The starting design was a nanobody modelled against a TIR domain-containing protein from Betaproteobacteria, with its CDR loops and part of its framework lying across a surface of helices and loops. All structures and binding effects described here were computed, not measured.

Target sequence: MAAKTNKVFVSFALRDIKLRDQLLEQLNKEQTGFSFVDMPVKQSWEPAWKEECRDKVTGCDGVIALITKNVVRADGQLWEIRCAYEGRMPVLLLHGDAEKLPSKLPDPVGDREIDSWTWPTISTFLNRL

Starting nanobody: QVQLQESGGGLVQPGGSLRLSCAASGSVSSIYDAGWYRQAPGKQREPVAISIVGRSPWYAEPVKGRFTISRDNAQNKVYLQMNSLKPEDTAVYYCWLKNIDETGGSWGQGTQVTVSS

A model of the two together, with the target as the first chain:
Amino acid sequence: MAAKTNKVFVSFALRDIKLRDQLLEQLNKEQTGFSFVDMPVKQSWEPAWKEECRDKVTGCDGVIALITKNVVRADGQLWEIRCAYEGRMPVLLLHGDAEKLPSKLPDPVGDREIDSWTWPTISTFLNRL
Amino acid sequence: QVQLQESGGGLVQPGGSLRLSCAASGSVSSIYDAGWYRQAPGKQREPVAISIVGRSPWYAEPVKGRFTISRDNAQNKVYLQMNSLKPEDTAVYYCWLKNIDETGGSWGQGTQVTVSS
Repeated sequence: MAAKTNKVFVSFALRDIKLRDQLLEQLNKEQTGFSFVDMPVKQSWEPAWKEECRDKVTGCDGVIALITKNVVRADGQLWEIRCAYEGRMPVLLLHGDAEKLPSKLPDPVGDREIDSWTWPTISTFLNRL
Repeated sequence: QVQLQESGGGLVQPGGSLRLSCAASGSVSSIYDAGWYRQAPGKQREPVAISIVGRSPWYAEPVKGRFTISRDNAQNKVYLQMNSLKPEDTAVYYCWLKNIDETGGSWGQGTQVTVSS
């Protein structure tokens, strides 16, 4: 049955904001039963933002993160993903574009598996929440 | 440290235009991303236009076709040309800038834009 809060957090690097728009458009068209939330104002240097971010992320049923090479210097996105893993939430890491990623990415991404951005992959993840 | 100062805000009638300027000083890199955000009363701050190095600008849907972000790297200035202004555009507008080799960005103090008859 449906997830407890019916919210999914979408994590992205600010430099990938166009990709975030594309993902949200796709998700909203599919009538998944989930609301999709994010934090497009990144203030990872602010302790209050970090706490608000953690609350918002852990208040969701799961996290979808768009990963491109921009993750490397995206402290805000990295904090969002860290909050998800520290909160033991379901996390789907998606390739955001066709560019090859470095073999090692910053923690908390590290060498974790990053899946192809396809509807079957997303749908399977959402159905398991 | 990068310091940002916005200017160009004010009161304008619906349908009018304003050009916001953001002067960046201090340790500004030759390569940076920049943007404009806004915060209306009772709402969260939201991105309006973002100039990312190596990519075309991004615009929020409500402002597409009406607002244009541009920059003068020689003077370290970032601009927002706002045309066909609507009352819904009323907000404090904040300049944002991030040097390419840094992980965080800087914000200005904001400039008020009021669109009202």

Numbering is sequential along each chain rather than by an antibody scheme, and residues belong to the binder unless marked as the target's. In CDR1, D33 formed a salt bridge with target R15. CDR2 gathered around the same arginine: I52 rested against it, V53 made a backbone hydrogen bond to it, and R55 lay nearby. S56 hydrogen-bonded to target K18, while W58 lay against target I17 and K18 and hydrogen-bonded to target D21. I50 and W96 met target L14, and framework residues Y37, P47 and W107 covered the target loop at P40 and V41. In CDR3, D101 and T103 reached target R73 and D75, respectively. Each mutant was made from, and compared with, the best design at that point, called the template.

With P57->W, the binder was predicted to hold the target less firmly, and the change was dropped. This CDR2 proline had only grazed target K18. The tryptophan made a backbone hydrogen bond to that lysine, but neighbouring S56 lost its bonds to it. Replacing the rigid proline may have rearranged the loop, at a cost that a new salt bridge from D101 to target R73 did not repay.

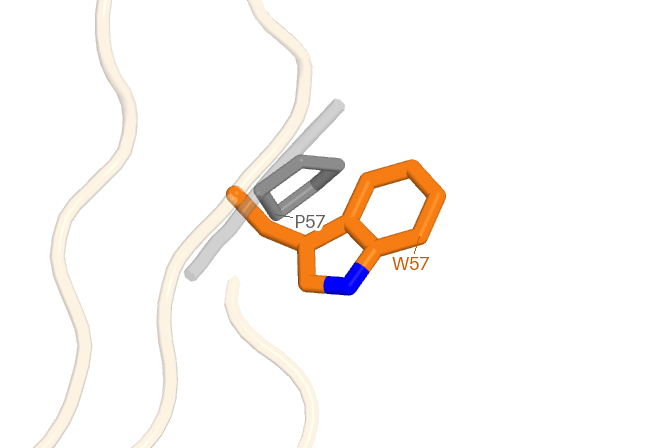
P57->W, with the old side chain in gray and the new in orange; target residues, blue in close-ups, are too distant to be drawn here. In every panel, a dashed line is a polar contact in that particular model; the text goes by what most predictions agree on, which may be fewer bonds.

If D33->S were engineered into this binder, the target would be expected to find it a far looser partner. Serine is too short and lacks the charge to replace the salt bridge from CDR1 to target R15, and the mutant could not be placed reliably on the target. That charge pair therefore seemed to anchor the interface, and D33 stayed.

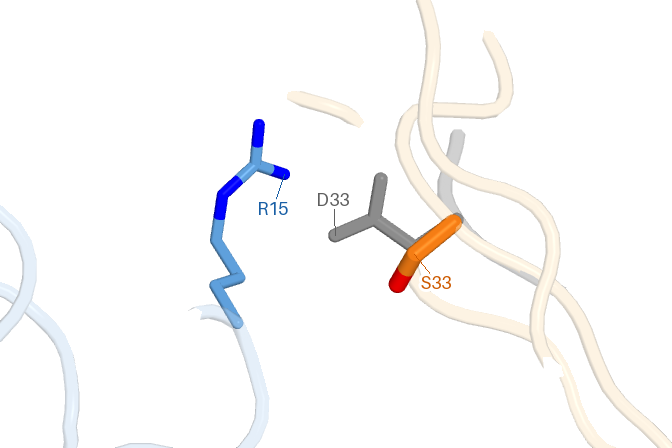
D33->S, overlaid on the template's pose, with target R15.

On making I50->S + P57->A in CDR2, predicted binding went down sharply. I50 had rested on target L14 and P57 had skimmed target K18, but the mutant had no dependable binding mode. A small polar serine would plausibly leave the leucine poorly covered, although loss of the proline could also have contributed. Neither change was kept.

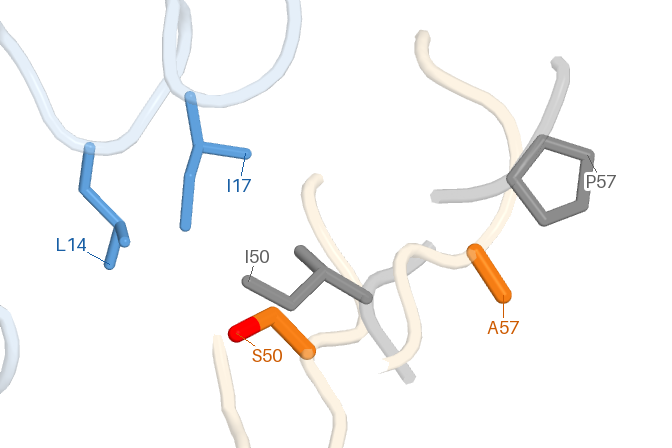
I50->S + P57->A, with target L14 and I17.

I100->L appeared inconsequential for computed binding, so the template stood. Both side chains at this CDR3 position made only glancing contact with target R15 and R73. Exchanging one hydrophobic isomer for another at the rim of the interface presumably altered little.

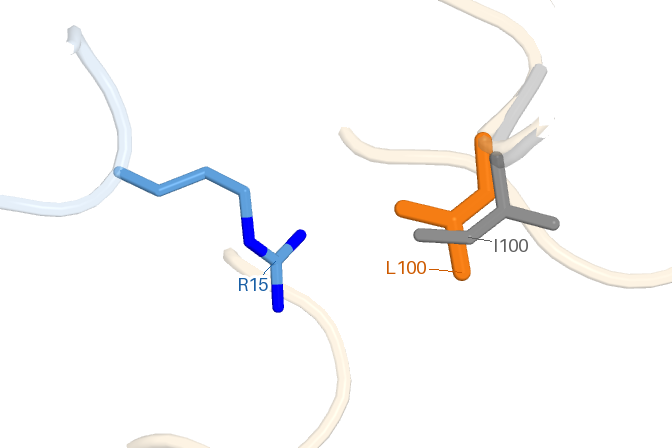
I100->L, with target R15.

In the R55->E mutant, the binder's modelled hold on the target was stronger, and this became the template. The CDR2 arginine had placed a positive charge close to target R15. Glutamate only brushed target R15 and K18, so the gain probably came from relieving repulsion and matching the charge of this basic patch, rather than from a specific new bond.

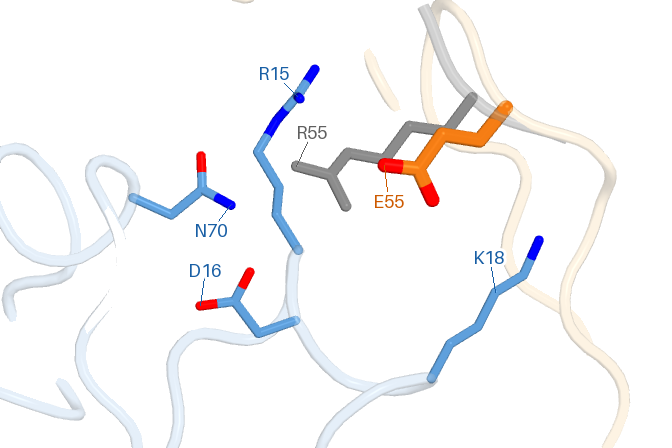
R55->E, with target R15, D16, K18 and N70.

Predicted binding by the G104->D mutant resembled that of the template, and the change was not adopted. The CDR3 glycine had scarcely reached target W45, whereas aspartate lay along target Q43, S44 and W45 and hydrogen-bonded to the serine's backbone and side chain. T103 also gained bonds to the backbone of target R73 and D75. The added contacts brought no evident benefit, perhaps because removing water from a carboxylate is costly.

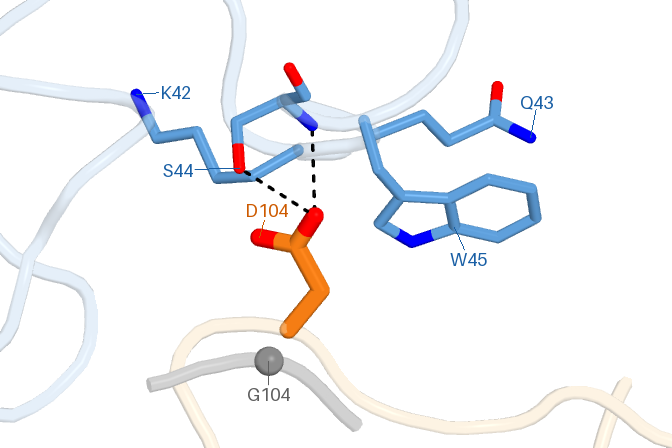
G104->D, with target K42, Q43, S44 and W45.

With I52->F, the binder was predicted to grip the target more firmly, and the change was carried forward. Isoleucine at this CDR2 position had touched only target R15, while the phenyl ring spanned target L14, R15 and I17. E55 now formed a salt bridge with target R15, although P47 lost contact with target P40 and D101 lost its backbone bond to target R73. The broader ring probably suited the nonpolar surface formed by the two aliphatic residues and the arginine's stem.

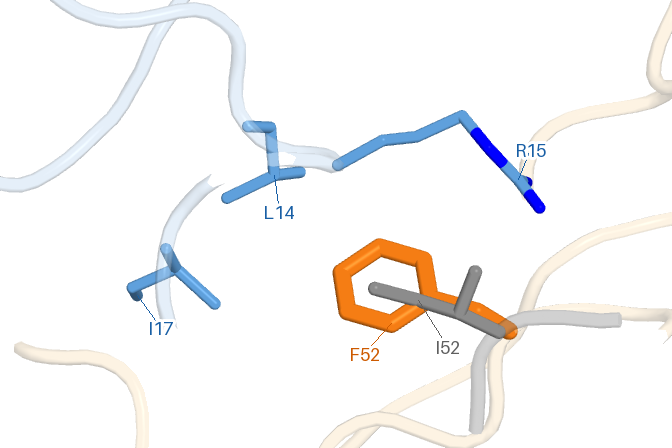
I52->F, with target L14, R15 and I17.

If F52->G + P57->E were introduced, the target would be expected to find the binder a much weaker partner. No reliable complex emerged, and the template was retained. Glycine removed the ring that had covered target L14, R15 and I17, a likely source of the loss. However, the proline near target K18 was replaced too, and both changes could have made CDR2 more flexible.

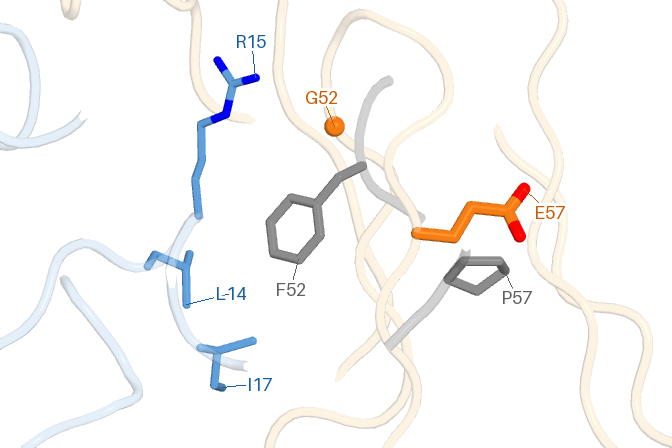
F52->G + P57->E, with target L14, R15 and I17.

When I31->K + G104->D were made, computed binding went up, and both entered the template. Position 31 in CDR1 had no persistent target contact as either residue. D104 again lay along target Q43, S44 and W45, bonding to the serine as before and now also to the tryptophan's backbone. T103 gained contact with target W45, and P47 returned to target P40. Since G104->D alone had made little difference on an earlier template, the gain could have come from the lysine, from the aspartate in the presence of F52, or from the combination.

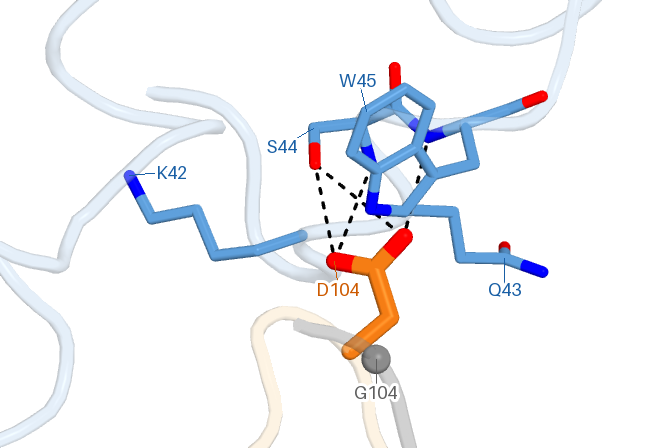
The G104->D change of this mutant, with target K42, Q43, S44 and W45.

W58->L appeared highly detrimental to predicted binding and was discarded. The CDR2 tryptophan had lain against I17 and K18 of a target helix while donating a hydrogen bond to target D21. With leucine, the binder's position became uncertain. Leucine is hydrophobic but offers neither the broad ring nor its NH group, suggesting that nonpolar character alone was insufficient here.

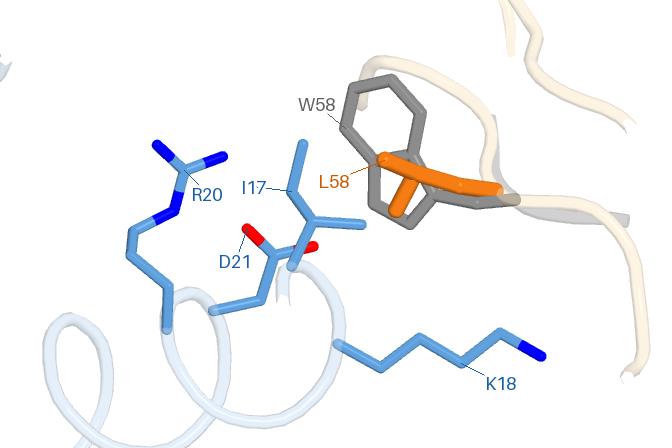
W58->L, overlaid on the template's pose, with target I17, K18, R20 and D21.

In the D33->G + T103->N mutant, the modelled hold on the target was far weaker, and neither change was retained. Glycine gave up the salt bridge to target R15, while asparagine stayed against target W45 but lost the threonine's contact and hydrogen bond with target D75. The binder shifted: I100 settled against target R15, V53 lost its backbone bond to that residue, F52 left target L14, and D104 left target Q43. The earlier D33->S result pointed to the missing aspartate as the likelier cause.

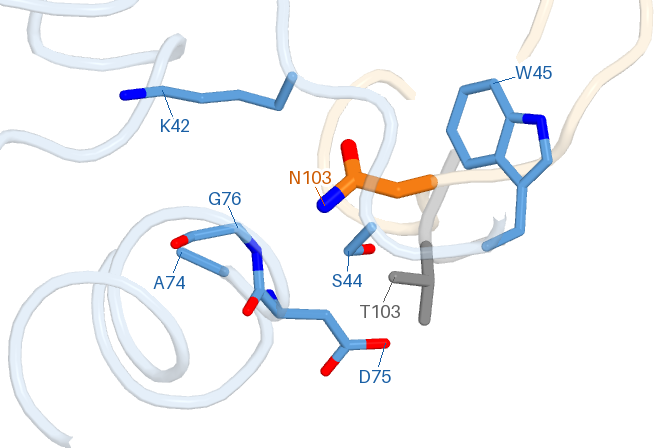
The T103->N change, with nearby target residues including S44, W45 and D75.

Computed binding by the F52->Y + V53->D mutant trailed far behind that of the template, which was kept. The mutant had no trustworthy placement. Tyrosine added a hydroxyl to the ring that had met target L14, R15 and I17, and aspartate put a charge on the residue whose backbone had bonded to target R15. Either could have disturbed this closely fitted part of CDR2.

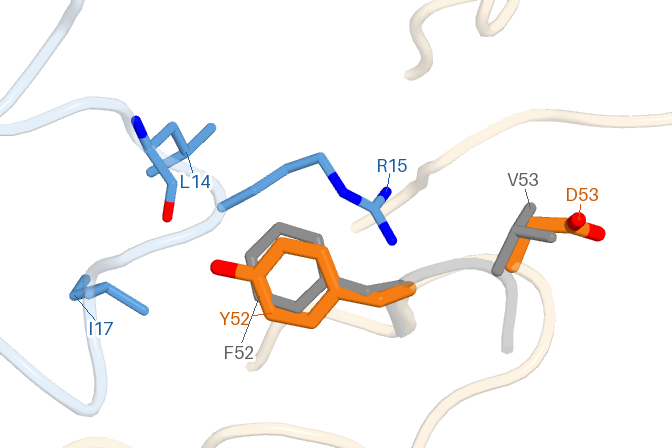
F52->Y + V53->D, overlaid on the template's pose, with target L14, R15 and I17.

With S56->A, the binder was predicted to hold the target about as firmly, and serine remained in the template. Alanine lost the side-chain hydrogen bond to target K18 but preserved the backbone one. The hydroxyl at this CDR2 position thus seemed dispensable.

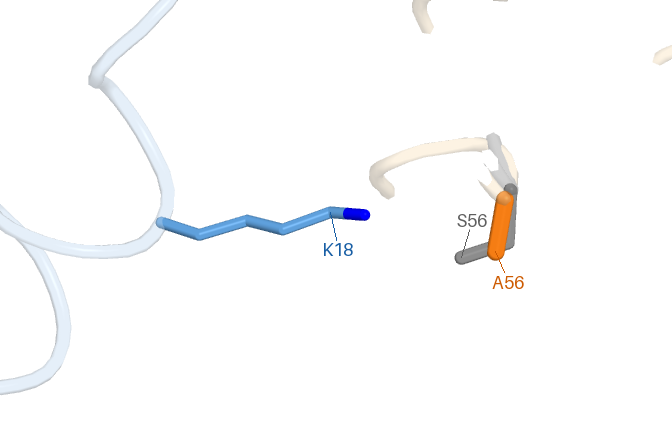
S56->A, with target K18.

If F52->Q were built into the binder, the target would be expected to find it a much looser partner. Glutamine could not be modelled in a convincing complex, and F52 stayed. As a lone change, it isolated the position: a flexible polar amide apparently could not cover the patch at target L14, R15 and I17, where both isoleucine and phenylalanine had been accommodated.

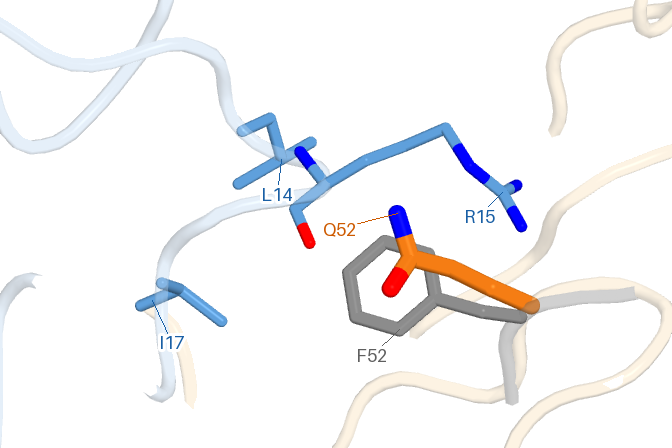
F52->Q, overlaid on the template's pose, with target L14, R15 and I17.

On making E55->R + W58->R, predicted binding fell steeply, and the pair was rejected. No well-defined complex remained. The changes removed both the salt bridge to target R15 and the indole that had engaged target I17, K18 and D21, while adding positive charge beside a basic patch. Earlier single changes had favoured glutamate at 55 and tryptophan at 58, so both losses probably contributed.

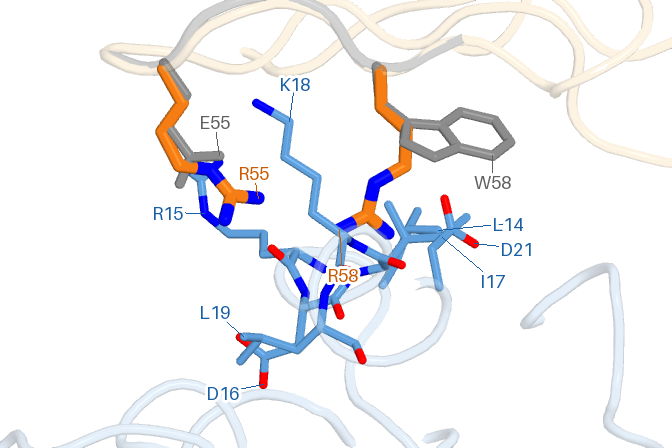
E55->R + W58->R, overlaid on the template's pose, with target residues including R15, I17, K18 and D21.

T103->S + D104->K appeared to matter little for computed binding, leaving the template as it was. Serine only skimmed target W45 and D75 and lacked the threonine's hydrogen bond. Lysine kept contact with target W45 but none of the aspartate's bonds to that loop. Tolerance of these losses, together with a charge reversal, suggested that this stretch of CDR3 contributed little through its specific polar contacts.

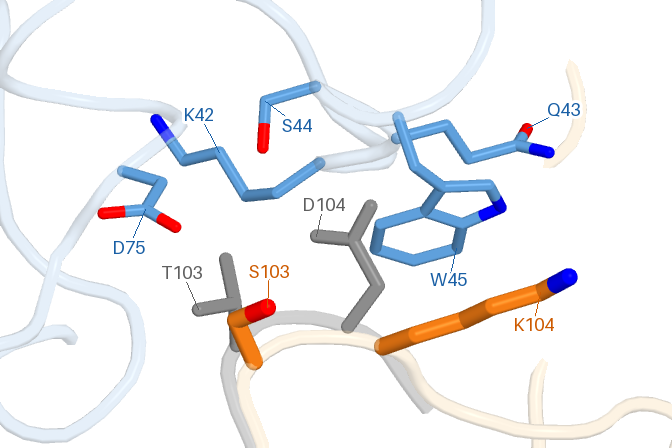
T103->S + D104->K, with target K42, Q43, S44, W45 and D75.

The best design overall carried I31->K + I52->F + R55->E + G104->D. It was predicted to bind far better than the starting nanobody, and its interface was modelled with confidence.

Final nanobody: QVQLQESGGGLVQPGGSLRLSCAASGSVSSKYDAGWYRQAPGKQREPVAISFVGESPWYAEPVKGRFTISRDNAQNKVYLQMNSLKPEDTAVYYCWLKNIDETDGSWGQGTQVTVSS

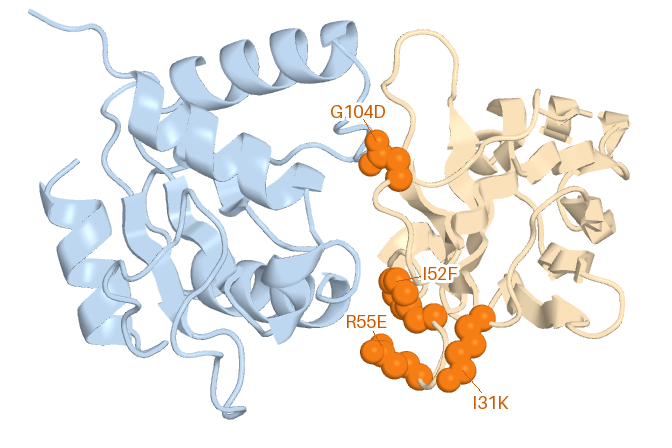
The whole final complex, with the target in pale blue, the binder in pale orange, and side chains that differ from the start as orange spheres.

Taken together, the predictions favoured a binder built around target R15 and the adjoining surface from target L14 to D21. They called for aspartate at binder position 33 and glutamate at 55 to pair with the arginine, a hydrophobic side chain at 52, with phenylalanine the best of those tried, and tryptophan at 58 to cover the helix and reach target D21. They also supported keeping P57 and, on evidence from paired changes only, I50 and V53. W96 and the framework contacts with target P40 and V41 were present in the final complex, but those residues were never varied.

Positions 56, 100, 103 and 104 accepted at least some substitution, and the separate value of K31 remained unresolved. The predictions argued against removing the acid at 33, placing positive charge at 55, making 52 small or polar, or replacing the indole at 58. Matching charge and nonpolar shape around target R15 appeared to count for more than adding hydrogen bonds from CDR3.